The target is a bacterial stress responsive protein: MLKHIVMWKFAPEAEGKTREENLDYVIGELKKLPAQIPQIRSMQIGKDVLGSEMSYDCGLIVEFDSLEDMRIYKDHPLHVAVSQYVKKVRTDRATVDFYD

The starting antibody Fv, numbered sequentially along each chain (H: heavy, L: light; target residues take no prefix), is: VH: QVQLQESGPGLVKPSETLSLTCTVSGGSNSSDVISWGWIRQPPGKGLEWIGSIYPNGVAFYNPSLKSRVTISVDTSKNQFSLKMNSMTAADTAVYYCARAESALTSGGTVTARNYFRYWGQGTLVTVSS VL: QSALTQPPSVSGAPGQRVAISCTGSSANIGSGNNVHWYQQLPRTAPKLLIYGNSNRASGVPDRFSGSQSGTSASLVITGLQPEDEADYFCQSYDSTTFAAVFGTGTKVTVL

Folding the sequences together gives this model.
Amino acid sequence: MLKHIVMWKFAPEAEGKTREENLDYVIGELKKLPAQIPQIRSMQIGKDVLGSEMSYDCGLIVEFDSLEDMRIYKDHPLHVAVSQYVKKVRTDRATVDFYD
Amino acid sequence: QVQLQESGPGLVKPSETLSLTCTVSGGSNSSDVISWGWIRQPPGKGLEWIGSIYPNGVAFYNPSLKSRVTISVDTSKNQFSLKMNSMTAADTAVYYCARAESALTSGGTVTARNYFRYWGQGTLVTVSS
Amino acid sequence: QSALTQPPSVSGAPGQRVAISCTGSSANIGSGNNVHWYQQLPRTAPKLLIYGNSNRASGVPDRFSGSQSGTSASLVITGLQPEDEADYFCQSYDSTTFAAVFGTGTKVTVL
Repeated sequence: MLKHIVMWKFAPEAEGKTREENLDYVIGELKKLPAQIPQIRSMQIGKDVLGSEMSYDCGLIVEFDSLEDMRIYKDHPLHVAVSQYVKKVRTDRATVDFYD
Repeated sequence: QVQLQESGPGLVKPSETLSLTCTVSGGSNSSDVISWGWIRQPPGKGLEWIGSIYPNGVAFYNPSLKSRVTISVDTSKNQFSLKMNSMTAADTAVYYCARAESALTSGGTVTARNYFRYWGQGTLVTVSS
Repeated sequence: QSALTQPPSVSGAPGQRVAISCTGSSANIGSGNNVHWYQQLPRTAPKLLIYGNSNRASGVPDRFSGSQSGTSASLVITGLQPEDEADYFCQSYDSTTFAAVFGTGTKVTVL
């Protein structure tokens, strides 16, 4: 399985919403994608619960069968719409992609 | 249960714009995972998907029609619409509106995606001078 | 691929088995997109028959079954009945354009 892992930090305010409102919105939209995009084998997403100095605000784990399936996900217009919104509200992004 | 009904003109002149509306009625317990689509069928021929729209406003279009099609939704009126510019005789068809959904098990596993569960009756649109 | 390929027609006597193929490519069925099937009686709207490759819609008899393998799918009707005479369309999605793609349609004739 190919694992796609992403973490974000969100701005205190962006797009007329607080950080918490933007986290709720983005997480809600991402949670709809598995029912629309068949190449998503699994998706886990949630807010950080620790709040340490090194903590990001939320994390995403998506599994695919292949790099081609991940490309289909990334290029899917429903994903693109969420990704474009995230770009307006995030201040930091980290990612890693690996097979296990 | 959920019912869809197409409305609009049955006759359109060449080069003019087709405007159709789909009105949704009946049992409104909808999944969070739905979309609305337009599909057409020329007389005696197969089905052609025109486009679909999701609740968040994201629309998808048949690449061969994309330059002249706009789909929109008005949730306050339980309606979605199709506009298709530059109509020709080749666009003569029965036009269907439809609603797609996805299926989940009781445990939340997605078992099927984006199938057109509910269809309108269809409306014939003829393009003629 | 602008349409999935189906045979134009198939026929069988009452009680027989018929199969309808739906041939796509690596860009649609072969990329893991679901296949759905619709039945269209004369002068009526299409009706969902099979969804998610093999699930029967509510009220569809168990003599209808669907399957998918590789770049193709199949609808099988066992125990063919006169009321099964209709047009049948498969449908999937293209992973390059993200468009819905219908099959060319198959007319089932009951002899």

Every structure and every effect on binding described here comes from computation, not from experiment.

## Round 1: CDR-H1 and CDR-H3

What does H:Ser30Pro + H:Ala100Glu do to the starting design?

Computed binding goes down sharply, and the antibody cannot be placed reliably. Neither original residue has a steady target contact, so contacts do not explain the loss, though altered loop shapes might. The starting design remains the current lead.

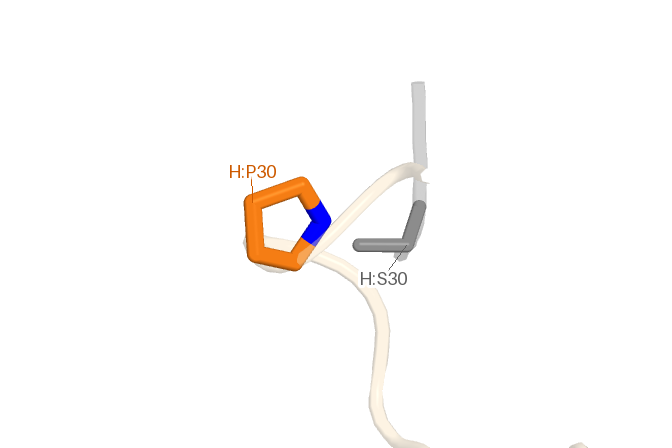
H:Ser30Pro is overlaid on the earlier pose, old side chain gray and new orange, with no target residue (blue in other close-ups) near enough to draw. In every panel, a dashed line is a polar contact in that particular model; a bond that most other predictions lack is treated as absent in the text.

## Round 2: Neighbors in CDR-L1

How does L:Gly32Arg + L:Asn33Gln fare?

It ranks better and becomes the current lead. The glycine only grazed the target loop at Pro38 and Gln39. The arginine hydrogen-bonds to the Pro38 backbone, lies against Pro38 and Arg41, and forms a salt bridge with Asp65, which plausibly offsets the like charge of Arg41.

L:Gln33 loses the asparagine's hydrogen bond to Gln39, while L:Ser31 gains one. The arginine looks like the useful replacement, but neither is tested alone.

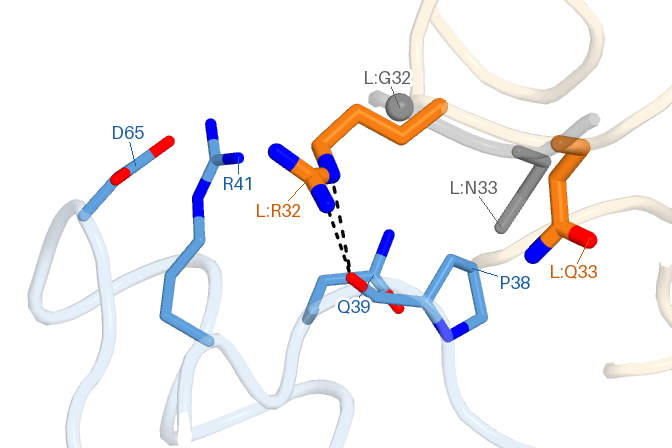
L:Gly32Arg + L:Asn33Gln is shown with target Pro38, Gln39, Arg41 and Asp65.

## Round 3: CDR-H3 and CDR-L3

What follows from H:Arg113His + L:Phe98Leu?

The pair ranks far worse than the current lead and yields no trustworthy complex. H:Arg113 hydrogen-bonded to the Pro34 backbone and lay along Ala35, Gln36 and Pro38, while L:Phe98 covered Ile72, Asp75, His76 and Pro77. Shorter side chains may fail to span these patches.

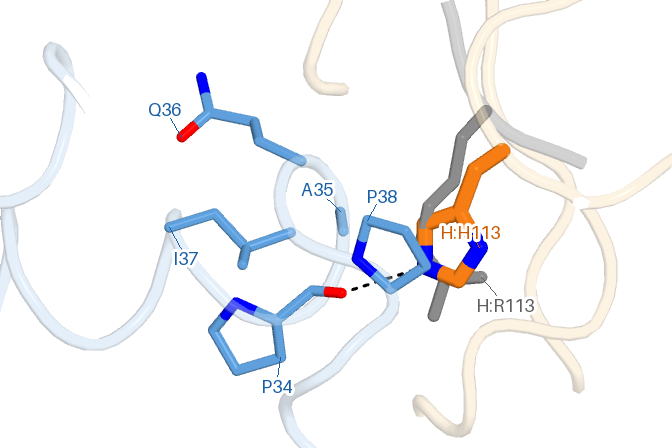
H:Arg113His appears beside target Pro34 through Pro38.

## Round 4: CDR-H2, CDR-H3 and CDR-L1

Where does H:Phe60Met + H:Asn114Thr + L:Arg32Trp rank?

It ranks about level, so the current lead stays. H:Met60 keeps the contact with Pro77 and adds His76, and H:Thr114 preserves a hydrogen bond to Gln36. L:Trp32 gives up the salt bridge and backbone hydrogen bond but rests against Gln36 and Pro38, so new packing may balance the lost polar contacts.

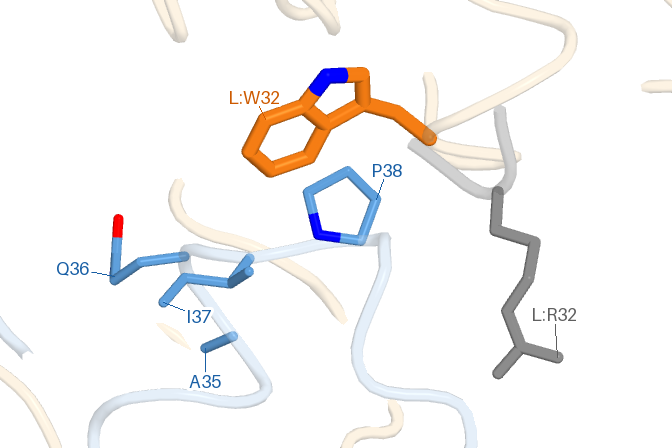
L:Arg32Trp is shown near target Ala35 through Pro38, with the old binder overlaid on the new pose.

## Round 5: Within CDR-H2

What is the effect of H:Tyr54Ser + H:Val58Phe?

It is computed to be strongly unfavorable, leaving the binding geometry uncertain. The tyrosine hydrogen-bonded to Gln36 and touched Leu78, and the valine sat against Pro77 and Leu78. Serine may leave a gap while phenylalanine crowds that helix.

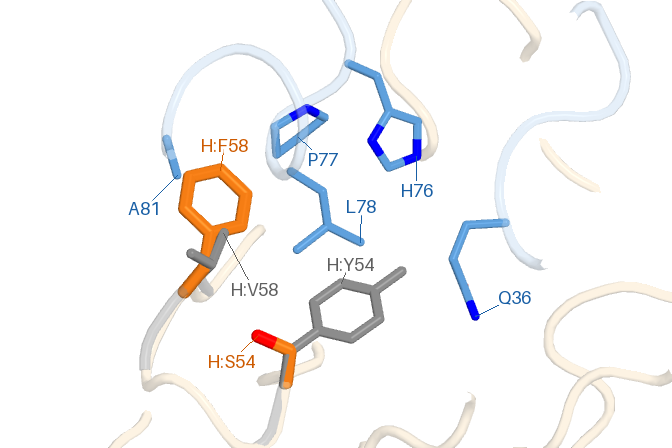
H:Tyr54Ser + H:Val58Phe is overlaid on the earlier pose near target Gln36, Pro77 and Leu78.

## Round 6: CDR-H1, CDR-H3 and CDR-L1

How does the design respond to H:Ser31Asp + H:Asn114Ile + L:Arg32Gly?

Computed binding goes far down, and no dependable pose emerges. H:Ser31 had no steady contact, but isoleucine cannot make the side-chain hydrogen bond of H:Asn114 to Gln36, and glycine cannot bridge to Asp65. The starting design docked with that same glycine, so its return is unlikely to be the whole explanation.

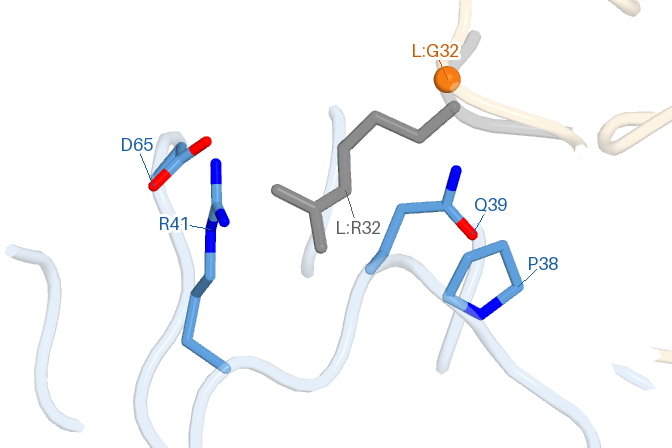
L:Arg32Gly is overlaid on the earlier pose beside target Pro38, Arg41 and Asp65.

## Round 7: CDR-H2, CDR-H3 and CDR-L1

What comes of H:Val58Ala + H:Arg113Lys + L:Ser31Thr?

The variant ranks far worse, and its placement is unresolved. Alanine offers Pro77 and Leu78 less surface, and threonine may disturb the serine's hydrogen bonds to Gln39. Lysine keeps the charge but lacks arginine's flat guanidinium group, which may matter along Pro34 to Pro38.

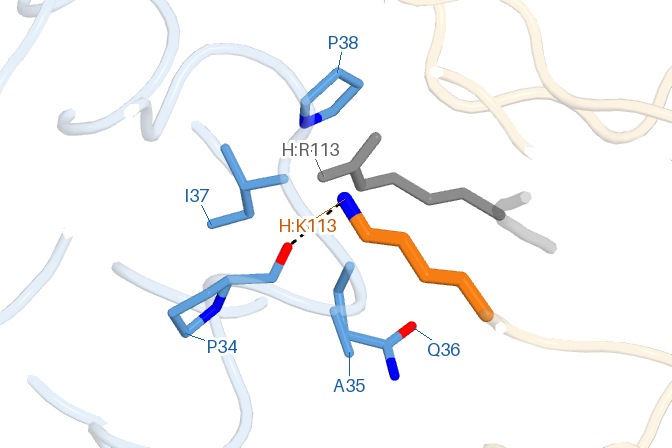
H:Arg113Lys is drawn with target Pro34 through Pro38.

## Round 8: CDR-H3 and CDR-L1

How does H:Asn114Gln + L:Arg32Ile compare with the current lead?

It ranks worse. H:Gln114 loses the hydrogen bond to Gln36 and only brushes Ala35, while L:Ile32 retains just the packing against Pro38. Hydrogen bonds from H:Tyr54 to Gln36, H:Asn56 to Glu29 and the L:Ser31 backbone to Gln39 also disappear, suggesting that the disturbance spreads.

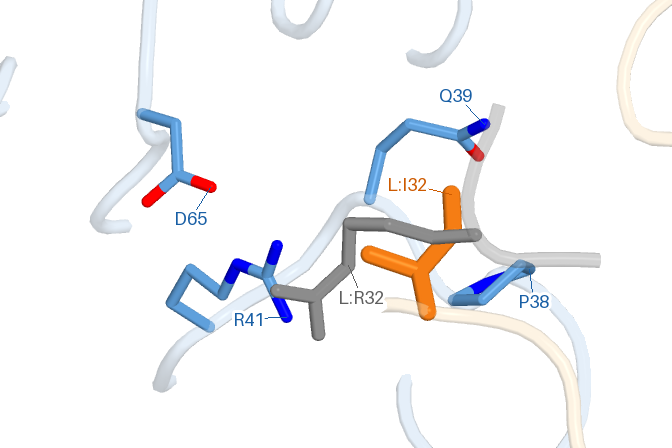
L:Arg32Ile appears with target Pro38, Gln39, Arg41 and Asp65.

## Round 9: CDR-H2 and CDR-L3

What happens with H:Tyr54Leu + H:Asn56His + L:Phe98Ser?

Computed binding goes down steeply. H:Leu54 still touches Gln36 but loses the hydrogen bond and the Leu78 contact. H:His56 leans on Lys32 instead of bonding to Glu29, and L:Ser98 trades broad aromatic packing for a hydrogen bond to His76. The antibody shifts, bringing H:Arg113 near the similarly charged Arg41, which may add to the cost.

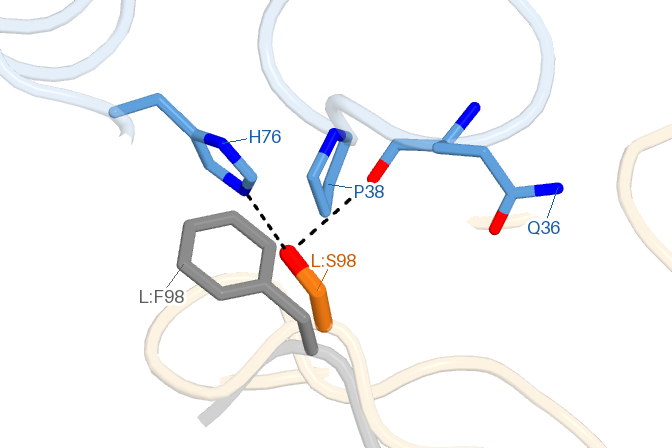
L:Phe98Ser is shown with target Gln36, Pro38 and His76, the old binder overlaid on the new pose.

## Round 10: CDR-H3 and CDR-L1

What does H:Ser102Gly + L:Arg32Ser bring?

The pair is computed to be highly unfavorable, with no reliable model of the complex. Glycine removes the hydroxyl that bonded to the Ala35 backbone and may loosen CDR-H3. L:Ser32, short and neutral, cannot reproduce the salt bridge to Asp65.

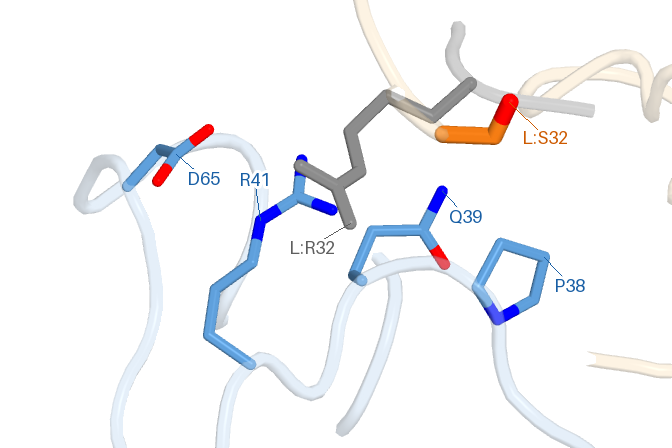
L:Arg32Ser is drawn beside target Pro38, Gln39, Arg41 and Asp65.

## Round 11: Charged positions

How does H:Asp32Glu + H:Arg113Glu + L:Arg32Gly turn out?

It ranks far worse and cannot be docked with confidence. H:Asp32 formed a salt bridge with target Lys32, which the longer glutamate might or might not keep. Both arginines flanking Pro38 are gone, and a negative charge at H:113 probably suits the backbone carbonyl of Pro34 poorly.

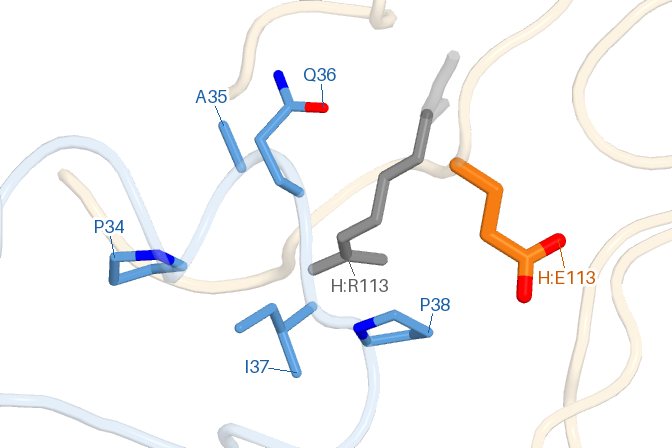
H:Arg113Glu is shown against target Pro34 through Pro38.

## Round 12: CDR-H2, CDR-H3 and CDR-L3

What results from H:Tyr54Ile + H:Ser102Asn + L:Ser95Asn?

Computed binding goes down a long way, and the new contacts cannot be assigned. Isoleucine lacks the tyrosine's hydroxyl for Gln36, and asparagine may fit badly where H:Ser102 met the Ala35 backbone. L:Ser95 touched Ile72, but the effect of its replacement cannot be separated here.

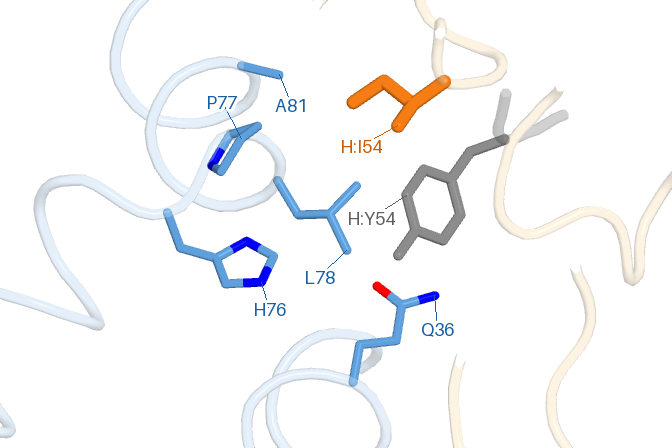
H:Tyr54Ile appears near target Gln36, Pro77 and Leu78.

## Round 13: Aromatic positions

Where does H:Tyr54Lys + H:Phe60Trp + L:Phe98His land?

It ranks far worse, without a convincing pose. The original rings together covered Ile72 and Asp75 through Leu78. A charge near Leu78, extra bulk at Pro77 and a smaller, more polar ring at L:98 could each upset that packing.

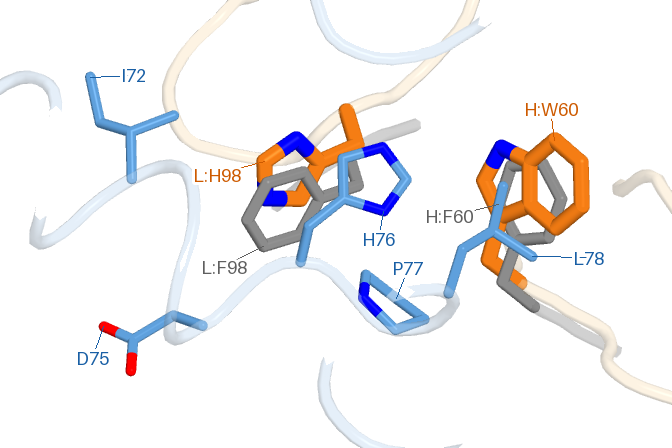
L:Phe98His + H:Phe60Trp is shown with target Ile72 and Asp75 through Leu78.

## Round 14: CDR-H2, CDR-L1 and CDR-L3

What does H:Tyr54Trp + L:Ser31Thr + L:Phe98Arg do?

The combination is computed to be very unfavorable. H:Trp54 still lies against Gln36 and Leu78 but makes no hydrogen bond, and L:Thr31 loses the serine's bonds to Gln39. L:Arg98 keeps only His76 from the phenylalanine's patch, suggesting that a flexible, charged side chain substitutes poorly beside Ile72 and Pro77.

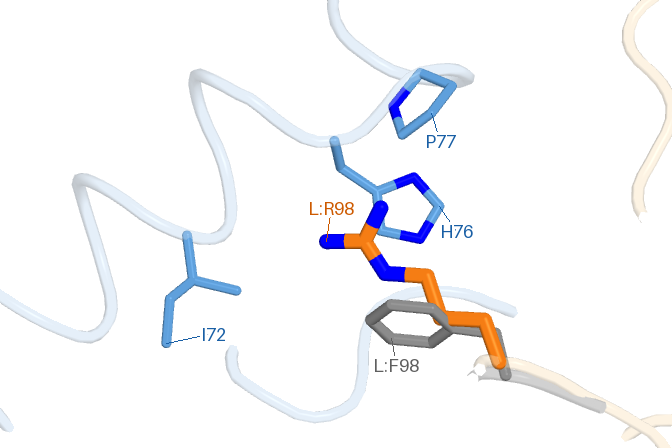
L:Phe98Arg is drawn with target Ile72, His76 and Pro77, the old binder overlaid on the new pose.

## Round 15: CDR-H2 and CDR-L3

How does H:Tyr54Asn + H:Phe60Met + L:Ser95Asn perform?

Computed binding goes up, making this the current lead. L:Asn95 keeps the serine's contact with Ile72 and adds a hydrogen bond to Gln39, while H:Met60 takes over the packing against Pro77. H:Asn54 retains Leu78 but lets go of Gln36, so the tyrosine's hydrogen bond appears dispensable in this setting.

Nearby, H:Val33 gains contact with Gln36, and H:Asn114 moves its hydrogen bond from that residue's side chain to its backbone. L:Ser31 loses its side-chain bond to Gln39, and L:Phe98 leaves Ile72. No single replacement can take the credit: H:Met60 also appeared in a level variant, and L:Asn95 in a far worse one.

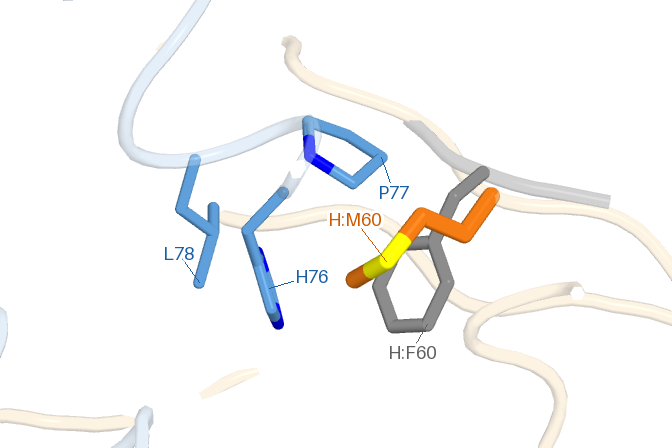
H:Phe60Met appears beside target His76, Pro77 and Leu78.

## Round 16: Neighbors in CDR-H3

What is the effect of H:Arg113Trp + H:Asn114Thr?

The pair ranks far worse than the current lead and is not kept. H:Trp113 makes a backbone-to-backbone hydrogen bond with Ala35 but loses the arginine's bond to Pro34 and its packing. H:Thr114 merely skims Ala35 and Gln36, without the bond to the Gln36 backbone. Threonine was tolerated in round 4, which points toward the tryptophan, although the surrounding residues differ.

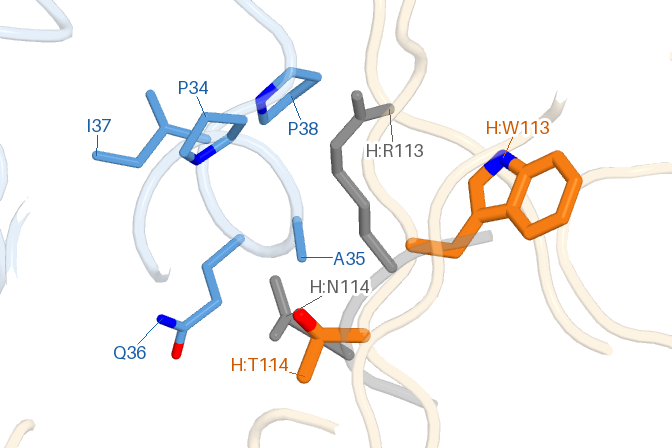
H:Arg113Trp + H:Asn114Thr is shown with target Pro34 through Pro38.

## The best design

Which design ranks highest?

The round 15 design does, ranking far better than the start and having a confidently predicted interface. It carries H:Tyr54Asn + H:Phe60Met + L:Gly32Arg + L:Asn33Gln + L:Ser95Asn.

Its sequence is: VH: QVQLQESGPGLVKPSETLSLTCTVSGGSNSSDVISWGWIRQPPGKGLEWIGSINPNGVAMYNPSLKSRVTISVDTSKNQFSLKMNSMTAADTAVYYCARAESALTSGGTVTARNYFRYWGQGTLVTVSS VL: QSALTQPPSVSGAPGQRVAISCTGSSANIGSRQNVHWYQQLPRTAPKLLIYGNSNRASGVPDRFSGSQSGTSASLVITGLQPEDEADYFCQSYDNTTFAAVFGTGTKVTVL

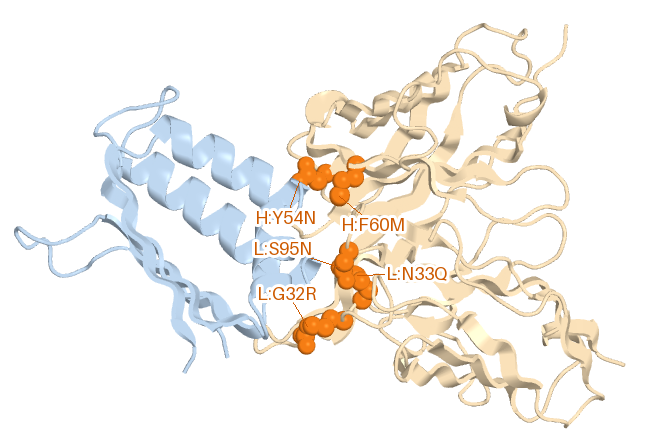
The final complex shows the target in pale blue and the binder in pale orange, with side chains that differ from the start as orange spheres.

## What the target wants

What do the predictions favor in a binder?

Along Pro34 to Gln39, they favor hydrogen-bond donors that reach the target backbone: arginine at H:113 and L:32, serine at H:102 and asparagine at H:114. L:Arg32 also pairs with Asp65, though a variant with tryptophan there and threonine at H:114 holds level. Small polar residues at L:31 and L:95 serve Gln39, and H:Asn56 serves Glu29.

Around Asp75 to Ala81, they favor nonpolar packing from phenylalanine at L:98, valine at H:58, and methionine or phenylalanine at H:60. Beside Leu78, H:54 accommodates tyrosine or, in the final combination, asparagine.

They argue against replacing H:Arg113, L:Phe98, H:Val58 or H:Ser102, shrinking L:Arg32, or putting threonine at L:31. Every round combines replacements, so these preferences are inferences from groups of changes.